# Mutating a nanobody against a DUF3253 domain-containing protein

The starting design is a 114-residue nanobody that lies across a largely helical face of its target, a DUF3253 domain-containing protein, using all three CDRs and part of its framework.

Target sequence: MSCVSDEQVRACILVMCAERGTEKSVCPSECARRLAEGHHDAWRGLMAVVREQGAQLAHDGRIHVLQKNQRVDPRTARGPIRYRIARAEQQQQQQQHQHQQQQ

Starting nanobody: QVQLVETGGGLVQPGGSLRLSCTASGFTLSNYDMTWYRQAPGKQRELVAVILSSGGATNYTDSVRGRFTISRDNTKNMVYLQMNSLKPEDTAVYYCNVFLDNSWGQGTQVTVSS

Numbering runs sequentially along each chain, with no antibody scheme. CDR2 and framework Leu47 cover the target helix from Glu7 to Val15, while CDR3 reaches target Leu14, Ala18, Ile85, Ala88 and Gln92. Binder Asp33 and Asp62 form salt bridges with target Arg62 and Arg34, respectively.

All structures and changes in binding here are predicted, not measured. Each variant is built on, and compared with, the best design so far, which I call the template.

## The CDR loops and the helices they face

The first mutation is p.Asp101Gly, in CDR3, where the aspartate hydrogen-bonds to target Gln92. With it, the binder is expected to bind more tightly. Gly101 only grazes that glutamine, binder Leu52 gains contact with target Glu7, and binder Tyr32 lets go of target Gln96. Losing hydrogen bonds hardly explains a gain, so my guess is that glycine's small size or backbone freedom lets the loop settle better. This variant becomes the template.

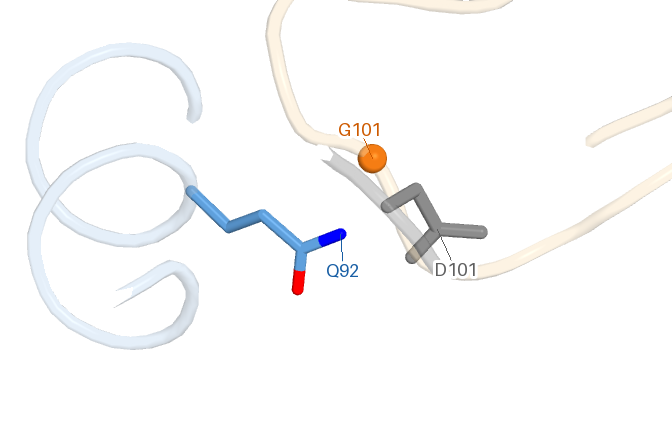
The p.Asp101Gly site beside target Gln92, with the old side chain in gray, the new residue in orange and the target residue in blue. Only one of the repeated predictions is pictured each time, with dashes for its possible hydrogen bonds; the text goes by what most predictions agree on, which may be fewer bonds.

Next, p.Leu52Asn and p.Ser53Asp come together in CDR2. Leu52 rests against target Glu7 and Ala11, while Ser53 has no consistent partner. With this pair, the predicted affinity falls sharply, and the binder can no longer be placed reliably. Making a greasy contact polar could be responsible, as could adding an acid near target Glu7, but the two cannot be separated.

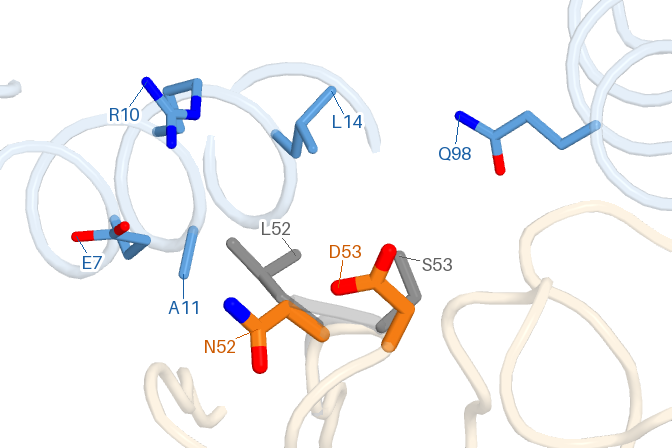
The p.Leu52Asn and p.Ser53Asp variant laid onto the template's pose, with target Glu7, Arg10, Ala11 and Leu14.

The mutation p.Asn59Tyr changes a CDR2 residue nestled against target Ala11, Cys12 and Val15. In its presence, modelled binding appears greatly diminished. No dependable pose emerges. Asparagine already lies close to the helix, so there is probably no room for an aromatic ring.

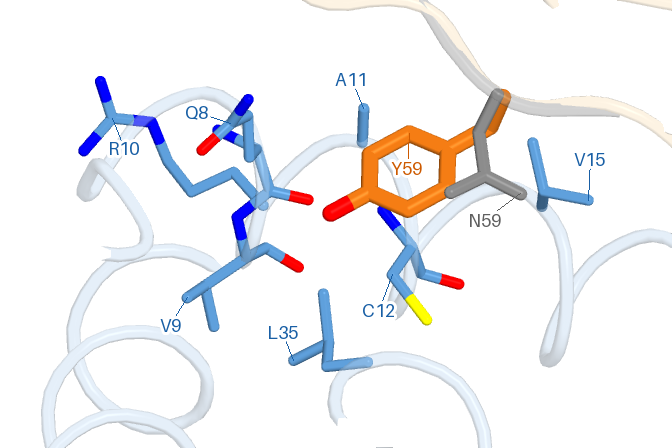
The p.Asn59Tyr variant superimposed on the template's pose, near target Ala11, Cys12 and Val15.

Another variant combines p.Tyr32Asn in CDR1 with p.Gly101Leu. In the template, Tyr32 leans on target Gln95 and Gly101 brushes target Gln92. With both mutations, the binder is expected to bind much less tightly. Asn32 finds no steady partner, although Leu101 packs against target Gln92 and binder Leu47 picks up target Ala18. The cost may lie in losing the ring, the glycine or both.

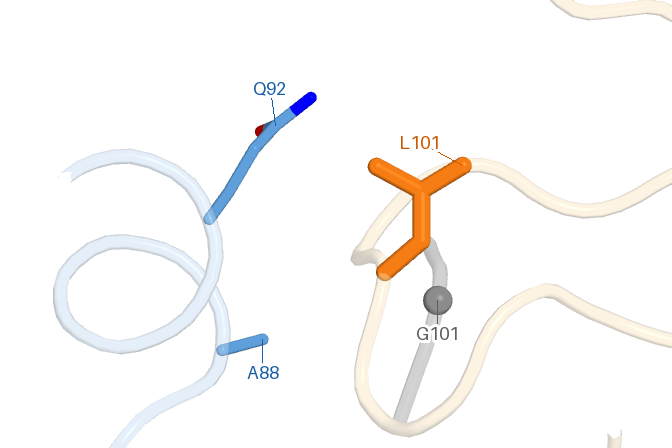
The p.Gly101Leu site with target Ala88 and Gln92.

In CDR2, p.Thr58Gly removes a side chain from a residue that scarcely reaches target Ala11. With this mutation, the computed affinity drops steeply, and the model finds no convincing placement. So faint a contact does not explain the loss. The β-branched threonine may instead steady the backbone between binder Ala57 and Asn59, which both touch the helix.

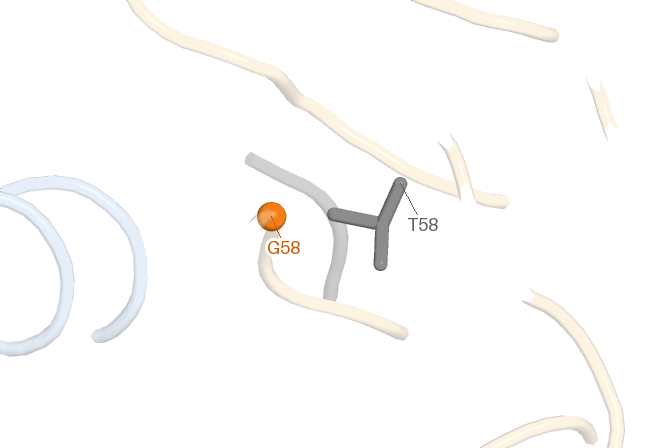
The p.Thr58Gly site, with no target residue near enough to draw.

Back in CDR1, p.Tyr32Arg replaces the ring lying against target Gln95. In its presence, predicted binding appears much weaker. Arg32 makes no lasting target contact, and the pose shifts, with binder Arg65 gaining a salt bridge to target Glu37. Since neither asparagine nor arginine keeps the contact, tyrosine's flat ring seems to help seat the binder.

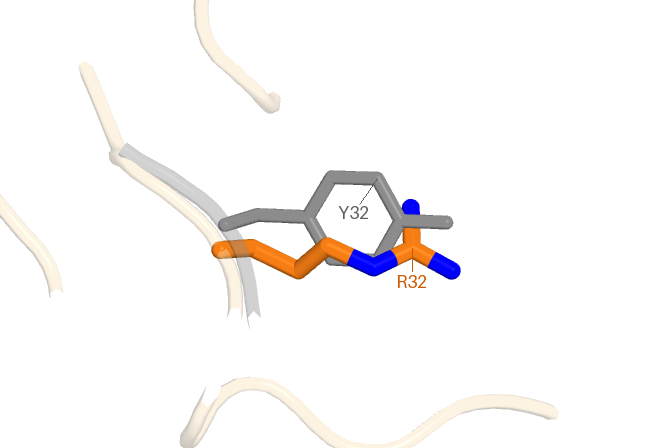
The p.Tyr32Arg site, with the old binder laid onto the new pose and no target residue close enough to show.

In CDR3, p.Asn102Tyr enlarges a residue that only skims target Gln92. With it, the binder is expected to bind less tightly. Tyr102 does pack against that glutamine, but binder Arg65 loses its packing against target Arg34. Accommodating a large ring at this edge may disturb the fit elsewhere.

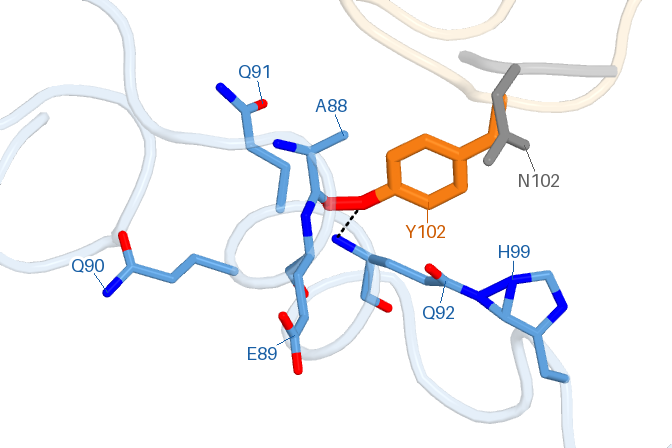
The p.Asn102Tyr site among target residues including Ala88, Glu89 and Gln92.

The pair p.Phe27Ser and p.Ala57Gln spans CDR1 and CDR2. Phe27 has no regular target contact, whereas Ala57 tucks against target Glu7 and Gln8. With these mutations, the predicted affinity falls a long way, leaving no trustworthy pose. Glutamine may crowd the helix, or serine may deprive CDR1 of internal support. The template still carries only p.Asp101Gly.

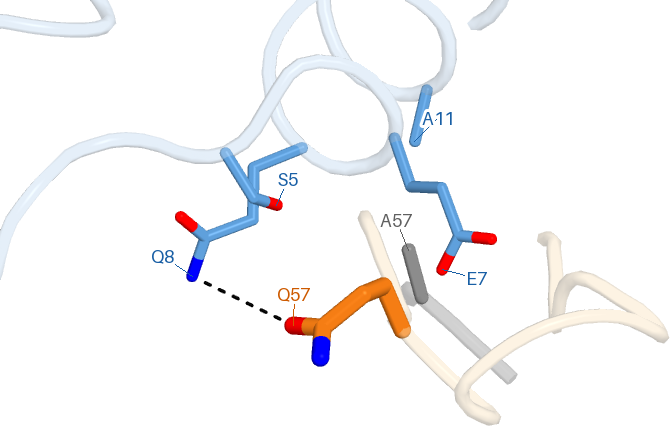
The p.Ala57Gln site with target Ser5, Glu7, Gln8 and Ala11.

## CDR3 and the patch around target Ile85

The mutation p.Leu100Met alters a residue that sits on target Ile85. In its presence, modelled binding appears enhanced. Met100 keeps that contact and also reaches target Gln91, while binder Ser54 gains a hydrogen bond to target Glu7. Methionine is still hydrophobic but longer and unbranched, which plausibly lets it follow the surface better. It joins the template.

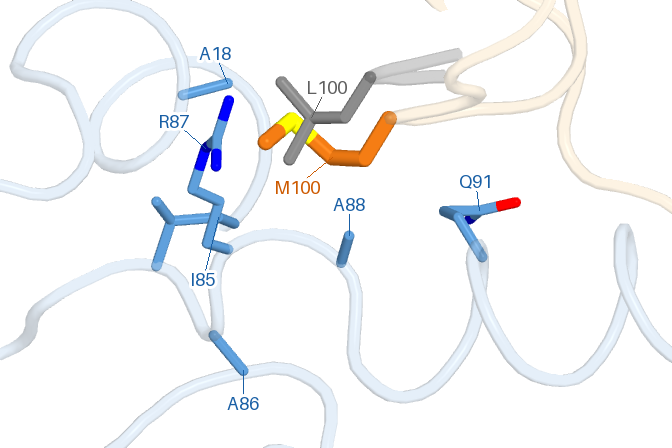
The p.Leu100Met site with target Ile85, Ala88 and Gln91.

Next door, p.Phe99Ile replaces a ring spanning target Leu14, Ala18, Ile85 and Gln91. With this change, the binder is expected to hold less tightly. Ile99 retains only the Leu14 contact. Further away, binder Thr61 loses its hydrogen bond to target Glu19, and binder Arg65 its packing against target Arg34. Isoleucine is probably too short to bridge the target's helix and strand.

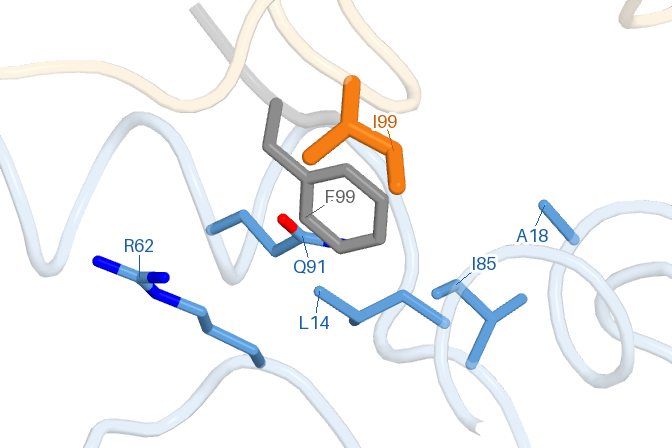
The p.Phe99Ile site facing target Leu14, Ala18, Arg62, Ile85 and Gln91.

## CDR2 at target Glu7, and the CDR3 side

Now take p.Leu52Met with p.Gly55Leu. Leu52 contacts target Glu7 and Ala11, and Gly55 has no stable partner. With the pair, the computed affinity rises. Met52 keeps the old contacts and adds target Leu14, while Leu55 lies against target Glu7. That glutamate now makes backbone hydrogen bonds with binder Ser54, Leu55, Gly56 and Ala57, replacing the earlier Ser54 bond. Backbone amides are good partners for a carboxylate, so the loop probably cradles it better, though neither mutation can take sole credit. Both enter the template.

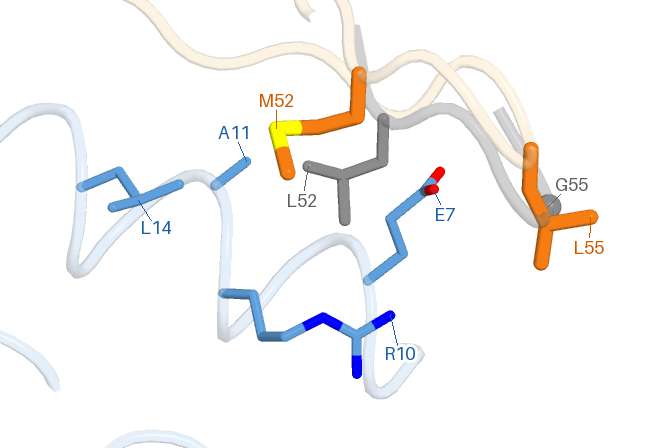
The p.Leu52Met and p.Gly55Leu sites with target Glu7, Arg10, Ala11 and Leu14.

On this template p.Phe99Ile comes up again, with the ring still touching target Leu14, Ala18, Ile85 and Gln91. In its presence, predicted binding appears diminished. Ile99 again reaches only Leu14. Binder Leu47 gains target Ala18, and binder Ser54 trades its backbone bond to target Glu7 for another hydrogen bond. The same loss in two backgrounds suggests that the ring's reach matters.

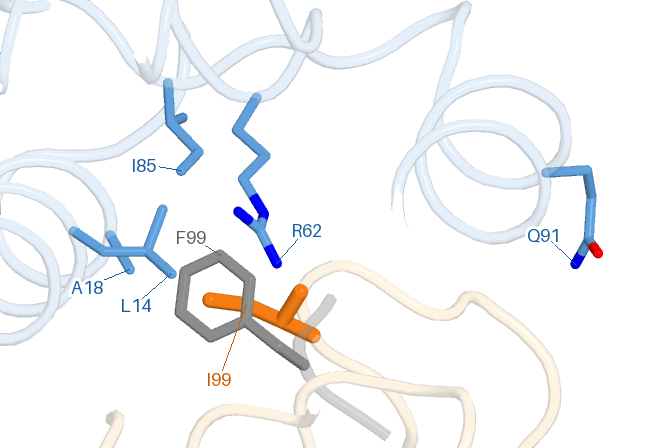
The p.Phe99Ile mutation in this background, with target Leu14, Ala18, Arg62, Ile85 and Gln91.

The mutation p.Asn102Ile changes a residue now in glancing contact with target Ala88 and Glu89. With it, the binder is expected to bind about as tightly. Ile102 merely brushes target Ala88 and Gln92, so polarity seems to matter little for a side chain this peripheral. The template keeps Asn102.

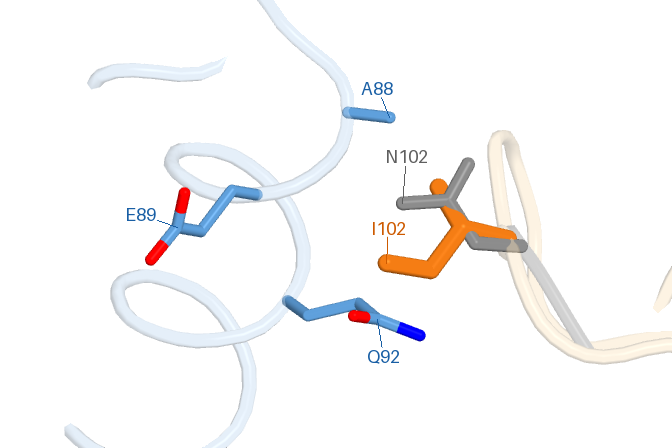
The p.Asn102Ile site beside target Ala88, Glu89 and Gln92.

In CDR2, p.Ala57Leu enlarges a residue that fits against target Glu7 and Gln8 and makes a backbone hydrogen bond to the former. With it, the predicted affinity falls heavily, and no reliable pose remains. Both leucine here and glutamine in the earlier pair are bigger than alanine, so lack of space is the likely problem.

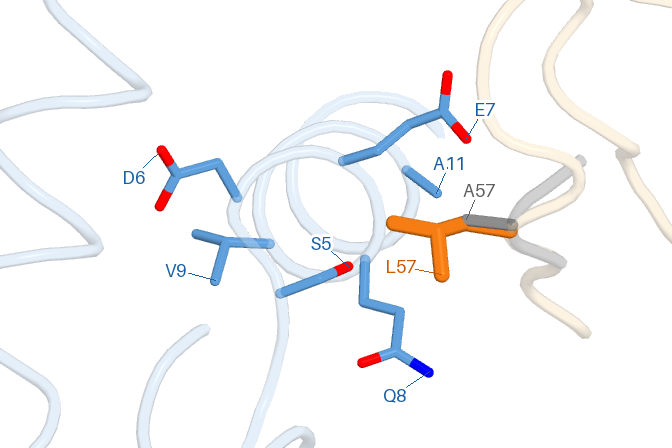
The p.Ala57Leu variant laid onto the template's pose, near target Glu7, Gln8 and Ala11.

The mutation p.Gly101Asn restores a side chain where glycine hardly meets target Gln92. In its presence, modelled binding appears weaker. Yet Asn101 both packs against and hydrogen-bonds to that glutamine, so the contacts do not account for the result. Neutral asparagine and charged aspartate both trail glycine, which points toward size or backbone shape more than charge.

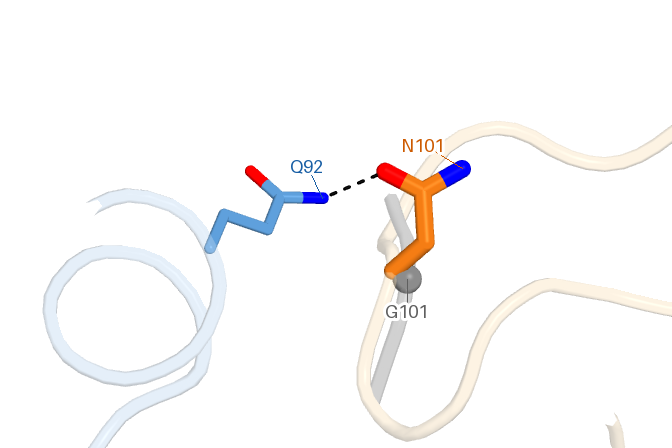
The p.Gly101Asn site next to target Gln92.

Another variant pairs the reversion p.Leu55Gly with p.Asn102Ile. Leu55 engages target Glu7 through packing and a backbone hydrogen bond, while Asn102 skims target Ala88 and Glu89. With both changes, the binder is expected to bind far less tightly. Gly55 only grazes target Glu7, and binder Ser54 and Ala57 lose their backbone bonds to it. Ile102 stays peripheral, and binder Asp33 gains contact with target Gln95. Because p.Asn102Ile alone changes little, losing Leu55 is the likely cause, perhaps through a loosened loop.

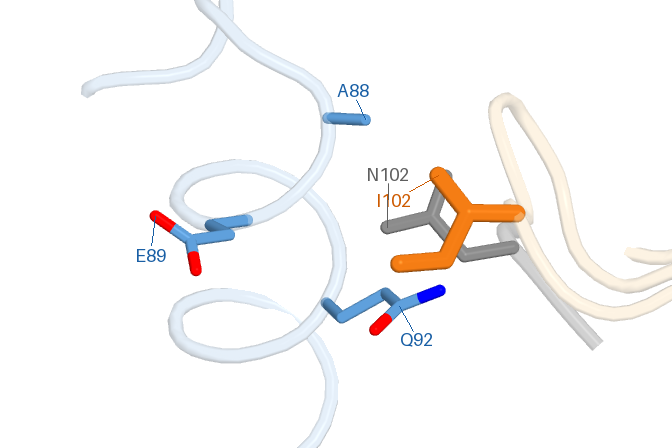
The p.Asn102Ile site in the paired variant, with target Ala88, Glu89 and Gln92.

The reversion p.Met52Leu comes with p.Met100Pro. In the template, Met52 touches target Glu7, Ala11 and Leu14, and Met100 touches target Ile85 and Ala88. With this pair, the computed affinity drops sharply. Leu52 exchanges target Leu14 for Arg10, Pro100 exchanges target Ile85 for Gln91, and binder Ser54 loses its backbone bond to target Glu7. Each site gives up a hydrophobic partner, and proline may also distort CDR3, so either could be responsible.

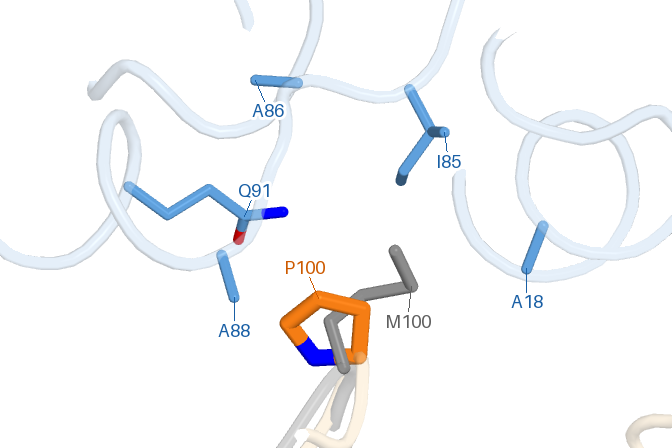
The p.Met100Pro site with target Ile85, Ala88 and Gln91.

## The interface as a whole

The best design carries p.Leu52Met, p.Gly55Leu, p.Leu100Met and p.Asp101Gly. It is predicted to bind far better than the starting nanobody, and its interface is modelled with confidence.

Final nanobody: QVQLVETGGGLVQPGGSLRLSCTASGFTLSNYDMTWYRQAPGKQRELVAVIMSSLGATNYTDSVRGRFTISRDNTKNMVYLQMNSLKPEDTAVYYCNVFMGNSWGQGTQVTVSS

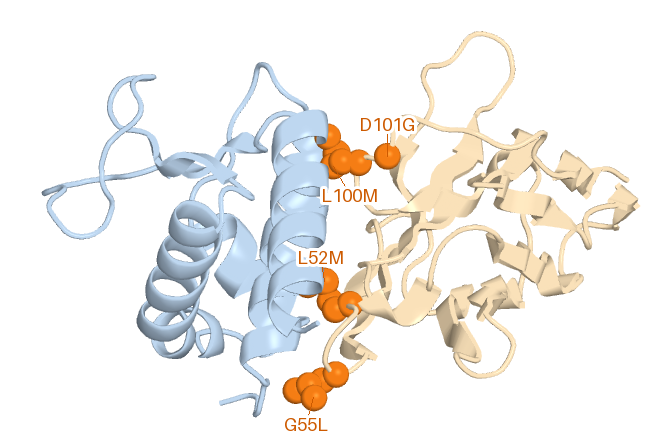
The whole final complex, with the target in pale blue, the binder in pale orange and the side chains that differ from the start as orange spheres.

The predictions favor a binder that holds two parts of this target. At target Glu7, they favor a CDR2 loop offering backbone hydrogen bonds, with leucine at binder position 55, alongside a methionine at 52 that reaches target Leu14. At the hydrophobic patch of target Leu14, Ala18 and Ile85, they favor a broad aromatic ring at binder position 99 and a flexible nonpolar chain at 100, followed by glycine at 101. They also favor keeping binder Tyr32 against the glutamine-rich helix and Thr58 within CDR2. The salt bridges from binder Asp33 and Asp62 persist, though no variant tests them.

The predictions argue against bulk at binder positions 57 and 59, where compact residues meet the helix, and, less certainly, against a polar 52 with an acidic 53, or proline at 100. They also discourage building out from binder positions 101 and 102 toward target Gln92, since every variant that adds packing there is predicted to bind more weakly.